Client: The target is a PBP domain-containing protein from Dyella: MRSHRLAWIAALTLLPLAAPCPAASTDAVRLVVIASASQPLKLAPDRDDLRNIYLKKIFIDDDGRRLIPVNLPPGTPLRALFASRLIGMGEPQLADYWNRQYFQGVSPPYVLASQQAVVRFVATTPGAIGYIASCHLDERVRVLLVVDPAIDPAAAGCGEPAAH

The starting minibinder is: QESPEEIAKNFLAENKNFMVNALKKGMSREEFLENAKKDLSQIIGDEDAKKAAIEFYDYIKKLLR

Co-folded model of the target and the binder:
């Protein structure tokens, strides 16, 4: 007589809960293009229009006002990110573009020293367009476009106050 | 809050290599001055932009010696 009835008790595996989708952080830092809140642009620029504004292929607003795109200093991580995400060109390609354009009488966007300086300039200058990390937004400016909905805080400069 | 002088200095720093290359490729003095004045006058006004453009030209010409 041999008994064949010993069933191994299978260990209860806990069903893996689907890993919770990480909630999209409402605190994610965005890269945004801004204009004056009090003196809005007349055109409603899309992403391609904003690219062409920064390349100075579009330089007049719908009311005949000059458009004034502004940039951050060379070597700023946010400048490099903006160039790649909106313009679709790295710094070497942009340097070659601006060399050609400068010979034809078109200079690159004016450089401001900080994101805080960009907010101040854009807020007070009709036709001015700038870009910042969203942690620098205030009521004086309005968002024209979200270029990148989540950027590395290290590229954003959110913890760095204006010098002096 | 930036002074016309600070704005002109920053404009020169950003555009210096483009200015050098443009003069090497044969941009005339008149073209150089008009281009620098046109762009800078959007920010600091015509009289300051004209003065700065002349100073840029003289500086870049020295670099090309």
């Amino acid at each position: 007589m041999r008994s064949h009835r010993l069933a191994w008790i299978a260990a209860l595996t806990l069903l893996p809960l689907a890993a919770p989708c990480p909630a999209a952080s409402t605190d994610a830092v965005r890269l945004v293009v801004i204009a004056s809140a009090s003196q809005p642009l007349k055109l409603a620029p899309d992403r391609d229009d904003l690219r062409n504004i920064y390349l100075k292929k579009i330089f007049i607003d719908d009311d005949g006002r000059r458009l004034i795109p502004v940039n951050l200093p060379p070597g700023t991580p946010l400048r490099a990110l903006f160039a790649s995400r909106l313009i679709g060109m790295g710094e070497p390609q942009l340097a070659d573009y601006w060399n050609r354009q400068y010979f034809q009488g078109v200079s690159p966007p004016y450089v401001l020293a900080s994101q805080q300086a960009v907010v101040r300039f854009v807020a007070t200058t009709p036709g001015a367009i700038g870009y910042i990390a969203s942690c620098h937004l205030d009521e004086r400016v309005r968002v024209l476009l979200v270029v990148d909905p989540a950027i590395d805080p290290a590229a954003a400069g959110c913890g760095e106050p204006a010098a002096h | 809050q930036e002074s016309p002088e600070e704005i002109a200095k920053n404009f020169l720093a950003e555009n210096k290599n483009f200015m050098v290359n443009a003069l090497k490729k044969g941009m005339s003095r008149e073209e150089f001055l008009e281009n620098a004045k046109k762009d800078l006058s959007q920010i600091i006004g015509d009289e300051d932009a004209k003065k700065a453009a002349i100073e840029f030209y003289d500086y870049i010409k020295k670099l090309l010696r």

Where do they meet?

Consultant: Two binder helices lie against the target's helical residues A95, W98, N99, Y102 and F103 and a loop stretch from G105 to V111. Below, residues numbered up to 65 are the binder's, and higher numbers are the target's. All structures and effects on binding here are a model's estimates, not measurements.

Client: Where do the predictions put F18Y: stronger binder, weaker binder, or no change?

Consultant: Stronger, so it becomes the working design. On helix 1, either ring lies against the target's A95, W98, N99, Y102 and P108. The added hydroxyl may suit this partly polar patch, but the unchanged contacts don't explain the gain.

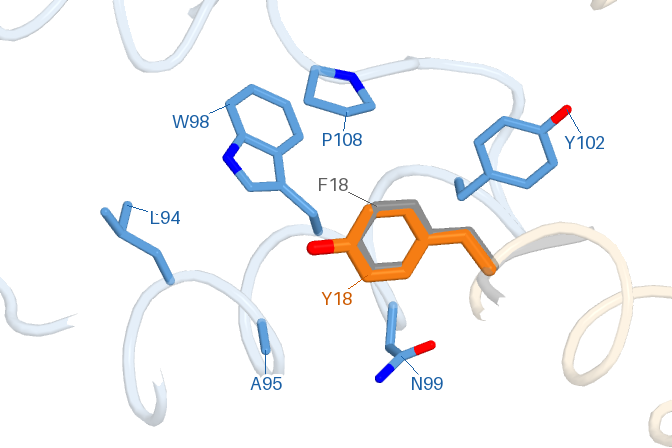
F18Y beside A95, W98, N99, Y102 and P108, with the old side chain gray, the new one orange and target residues blue. In every panel, a dashed line is a polar contact in that particular model; some don't hold up in repeat predictions, and the text doesn't count them.

Client: Is K25R with K38R predicted to be deleterious to binding?

Consultant: No, advantageous, and both carry forward. Position 25 on helix 1 still touches the target's F103, and position 38 on helix 2 still hydrogen-bonds to the G105 backbone. F11 gains contact with S107 while N35 loses G105. Arginine offers more hydrogen-bond donors, but neither substitution can be credited alone.

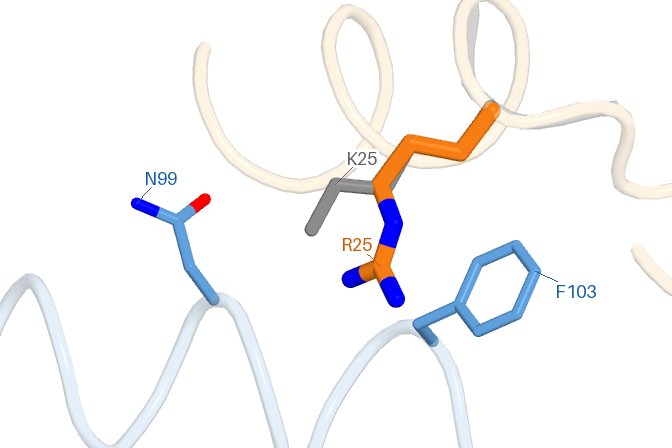
K25R near the target's N99 and F103.

Client: Assume A22E is introduced. Is binding predicted to drop?

Consultant: Yes, sharply, and the model cannot place this mutant reliably. A22 on helix 1 sits against the target's Y102, probably leaving little room for a longer, charged side chain.

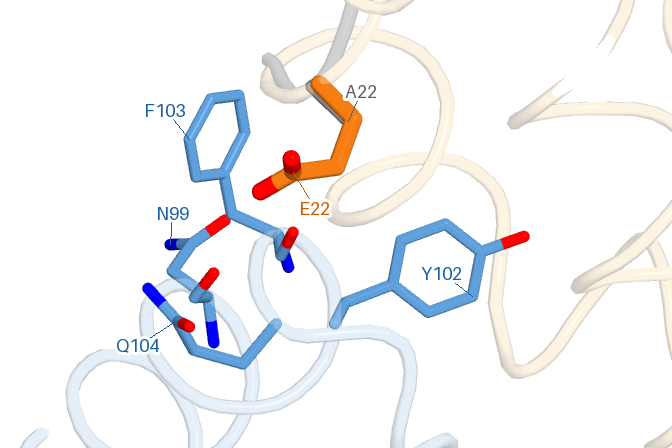
A22E laid onto the working design's pose, near Y102 and F103.

Client: How would you sort E14M with I43F: stronger, weaker, or unchanged?

Consultant: Predicted stronger, and both join the working design. On helix 1, M14 gives up glutamate's salt bridge to the target's R79, keeps V111 and adds P74. On helix 2, F43 keeps Y110 and F121 and also reaches I68. N10 gains a hydrogen bond to Y110 and A22 meets F103, while F11 loses S107 and Q42 loses R66. Broader hydrophobic packing plausibly explains the pair's gain.

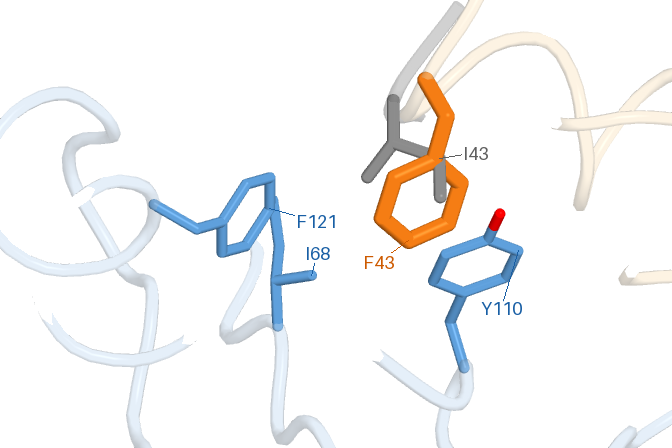
I43F among the target's I68, Y110 and F121.

Client: Is Y18V with R25M expected to harm binding?

Consultant: Yes, badly. M25 still touches the target's F103, but V18 no longer reaches A95. N21 also loses its hydrogen bond to N99, N15 loses Y102, and A22 loses F103. Valine may underfill the ring's space, though this mutant doesn't separate the two substitutions.

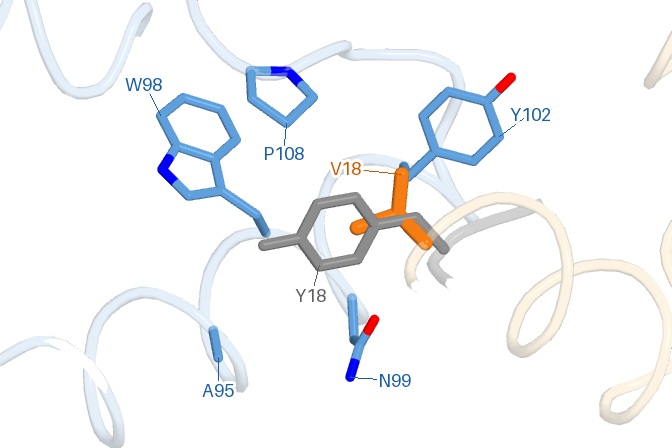
Y18V beside A95, W98, N99, Y102 and P108.

Client: Suppose N15L goes in. Does predicted binding fall?

Consultant: Steeply, and no trustworthy pose emerges. N15 on helix 1 rests against the target's Y102. Leucine is similar in size but lacks the amide, so polarity or precise shape may matter here.

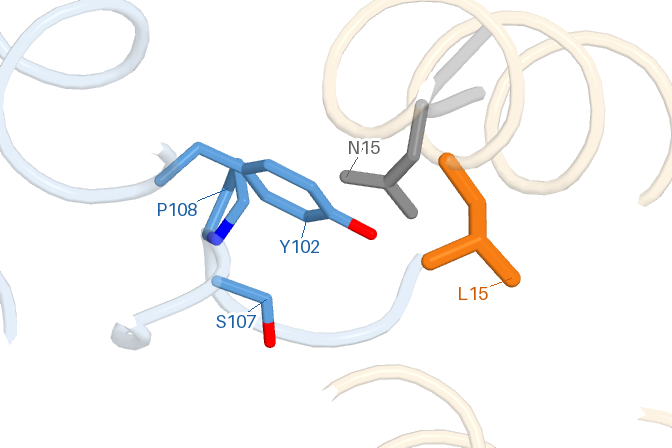
N15L overlaid on the working design's pose, near Y102, S107 and P108.

Client: Which bin does N10V with N15V fall in: stronger, weaker, or no change?

Consultant: Much weaker, by prediction, with the binder's placement uncertain. N10 on helix 1 hydrogen-bonds to the target's Y110 and the V111 backbone, which a valine side chain cannot do. Position 15 again loses its amide beside Y102. Either could be responsible.

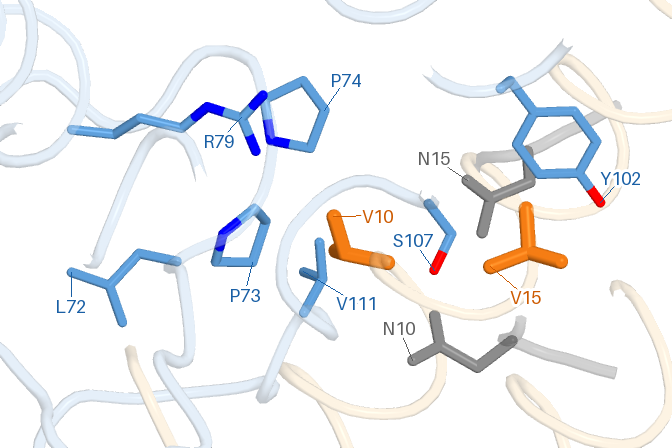
N10V and N15V on the working design's pose, near P74, Y102, S107 and V111.

Client: Is M19S with N35H deleterious in the model?

Consultant: Yes, severely, despite added contacts. S19 on helix 1 still touches the target's Y102 and now hydrogen-bonds to it. On helix 2, H35 keeps G105, adds Y102 and V106, and hydrogen-bonds to S107 and the G105 backbone. M14 trades P74 for P108 and Y110. The contacts don't explain the drop, though losing methionine's hydrophobic bulk might.

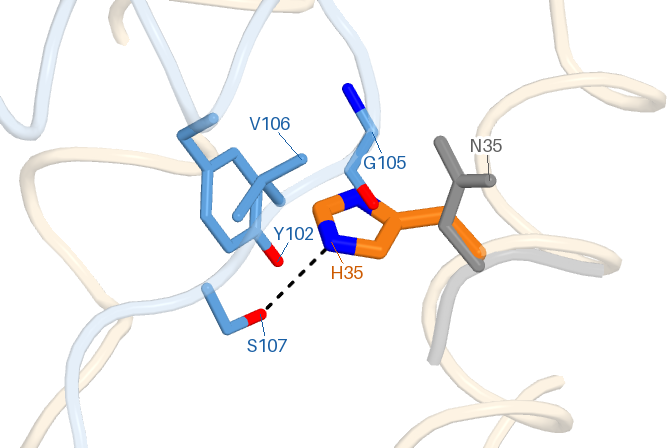
N35H beside the target's Y102, G105, V106 and S107.

Client: Assume M27W and E31R are introduced. Is binding predicted to drop?

Consultant: Yes. In the binder's loop, W27 extends methionine's contact with the target's F103 to Y102 and G105. It hydrogen-bonds to the F103 backbone, as does R31 on helix 2, where glutamate has no stable partner. But N15 loses Y102 and A22 loses F103, so the added bulk may unsettle helix 1.

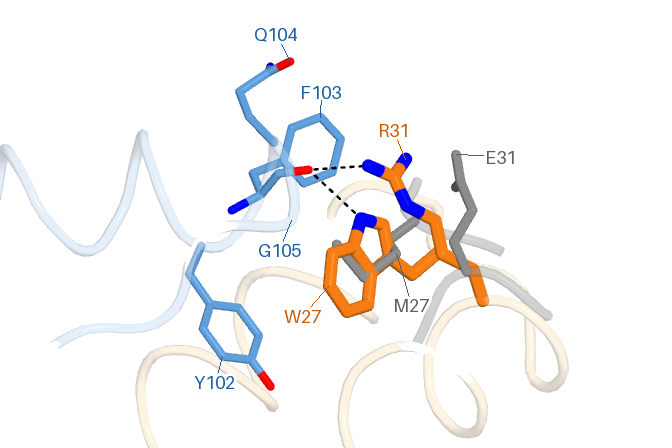
M27W and E31R around the target's Y102, F103 and G105.

Client: Sort E2Q with M19S: stronger, weaker, or no change?

Consultant: Predicted far weaker, without a dependable pose. E2, near the binder's N-terminus, only grazes the target's Y110, whereas M19 packs against Y102. Suspicion falls on M19S, which both mutants carrying it give reason to doubt.

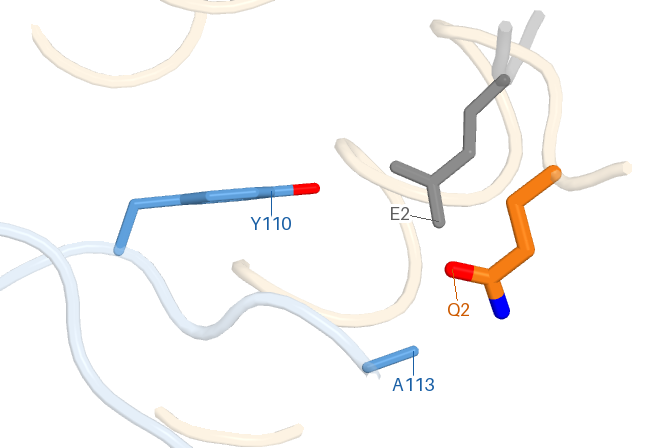
E2Q laid onto the working design's pose, near Y110 and A113.

Client: Is E2Q alone expected to be deleterious?

Consultant: No, about neutral, and the working design keeps E2. Glutamine likewise just brushes the target's Y110, and Q42 picks up R66. That points to M19S in the previous mutant, probably because serine covers Y102 poorly.

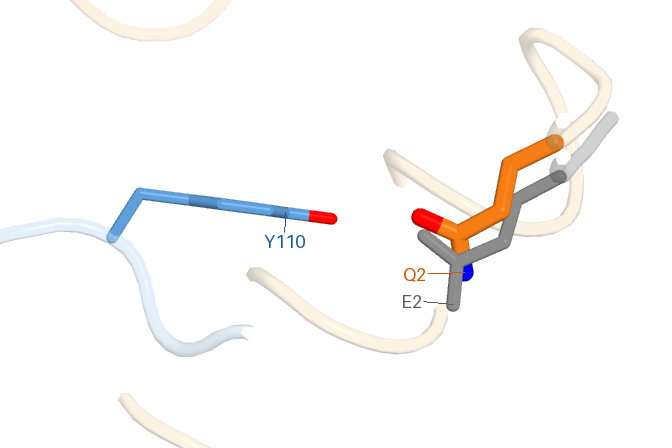
E2Q near the target's Y110.

Client: Suppose E2Q comes with R38Q. Does predicted binding fall?

Consultant: Yes, a long way. Q2 still skims the target's Y110, but Q38 loses arginine's hydrogen bond to the G105 backbone and finds no lasting replacement. With E2Q neutral alone, R38Q is the likely cause. Glutamine may lack the reach or the positive charge.

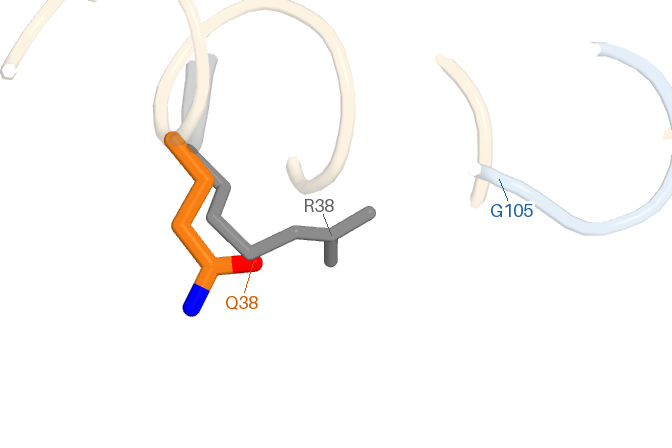
R38Q near the target's G105.

Client: Is the reversal R25K stronger, weaker, or unchanged?

Consultant: Essentially unchanged in the predictions, so R25 stays. Either side chain lies against the target's F103. This suggests that K38R supplies the earlier pair's gain, although the background now differs.

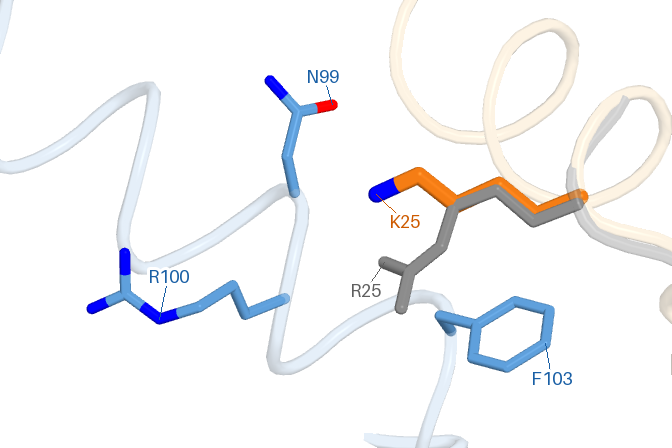
R25K beside N99, R100 and F103.

Client: Is Y18M with N35K predicted to damage binding?

Consultant: Yes, greatly. M18, like valine, misses the target's A95. K35 keeps G105, adds Y102 and hydrogen-bonds to S107, but R38 loses its bond to the G105 backbone. The missing ring, competition between neighbouring positive side chains, or both could be to blame.

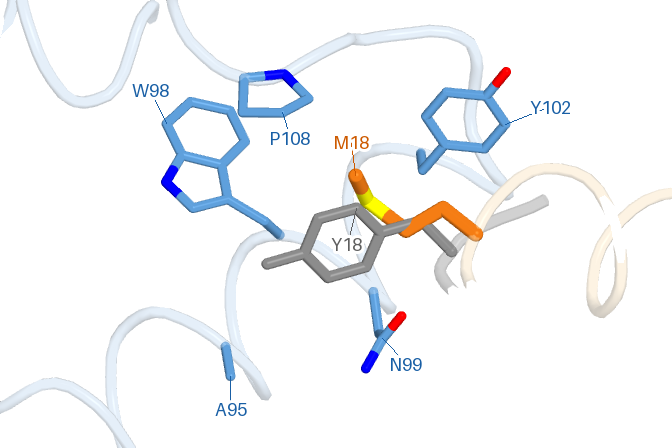
Y18M beside A95, W98, N99, Y102 and P108.

Client: Assume R25E is introduced. Is binding predicted to drop?

Consultant: No, it stays about level, and the working design stands. Glutamate also touches the target's F103. Since reversing the charge matters little, this contact probably uses the side chain's carbon stem.

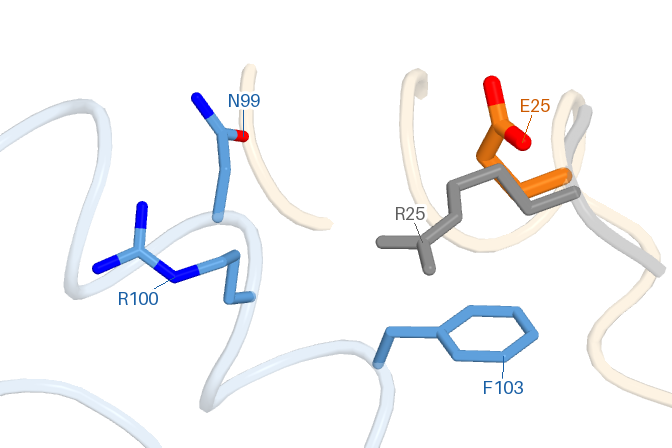
R25E beside N99, R100 and F103.

Client: Which bin takes N15D with R25K: stronger, weaker, or no change?

Consultant: Far weaker, as modelled. K25 keeps the target's F103, but the binder shifts, and D15 touches V111 instead of Y102. N10 loses both hydrogen bonds and M14 loses P74. R25K is neutral alone, which implicates N15D. Aspartate has nearly asparagine's shape, so the neutral amide seems important.

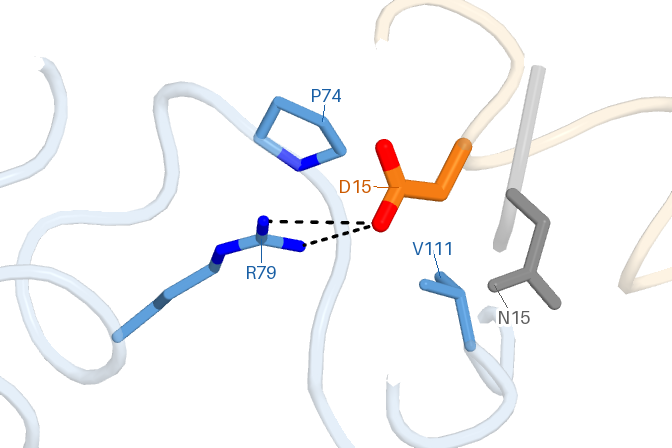
N15D with the earlier binder laid onto the new pose, near P74, R79 and V111.

Client: Which design is best overall?

Consultant: The one carrying E14M, F18Y, K25R, K38R and I43F, predicted to bind far better than the start, with a confidently modelled interface: QESPEEIAKNFLAMNKNYMVNALKRGMSREEFLENAKRDLSQFIGDEDAKKAAIEFYDYIKKLLR

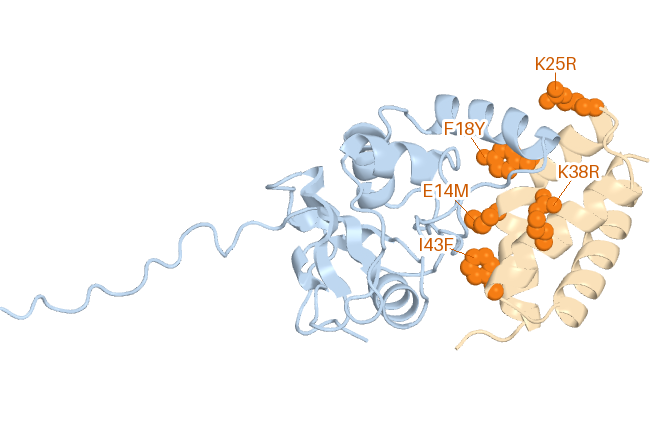
The final complex, with the target pale blue, the binder pale orange and side chains that differ from the start as orange spheres.

Client: What does this target want from a binder?

Consultant: The predictions favor an aromatic ring at binder position 18, tyrosine over phenylalanine, spanning the target's A95 to P108 patch. Around Y102, they favor asparagine at 15, methionine at 19 and a small alanine at 22. Along the target's loop, they favor arginine at 38 bonding to the G105 backbone, and probably N10 bonding to Y110 and V111. Hydrophobic M14 and F43, supported only as a pair, cover P74 and V111, and I68, Y110 and F121. Positions 2 and 25 appear tolerant.

They argue against leucine or aspartate at 15, serine at 19, glutamate at 22 and glutamine at 38. Mutants that remove the ring at 18 or enlarge 27, 31 or 35 also fare worse in the model, though only paired substitutions show this. Extra contacts around F103 and G105 are no guarantee of better predicted binding.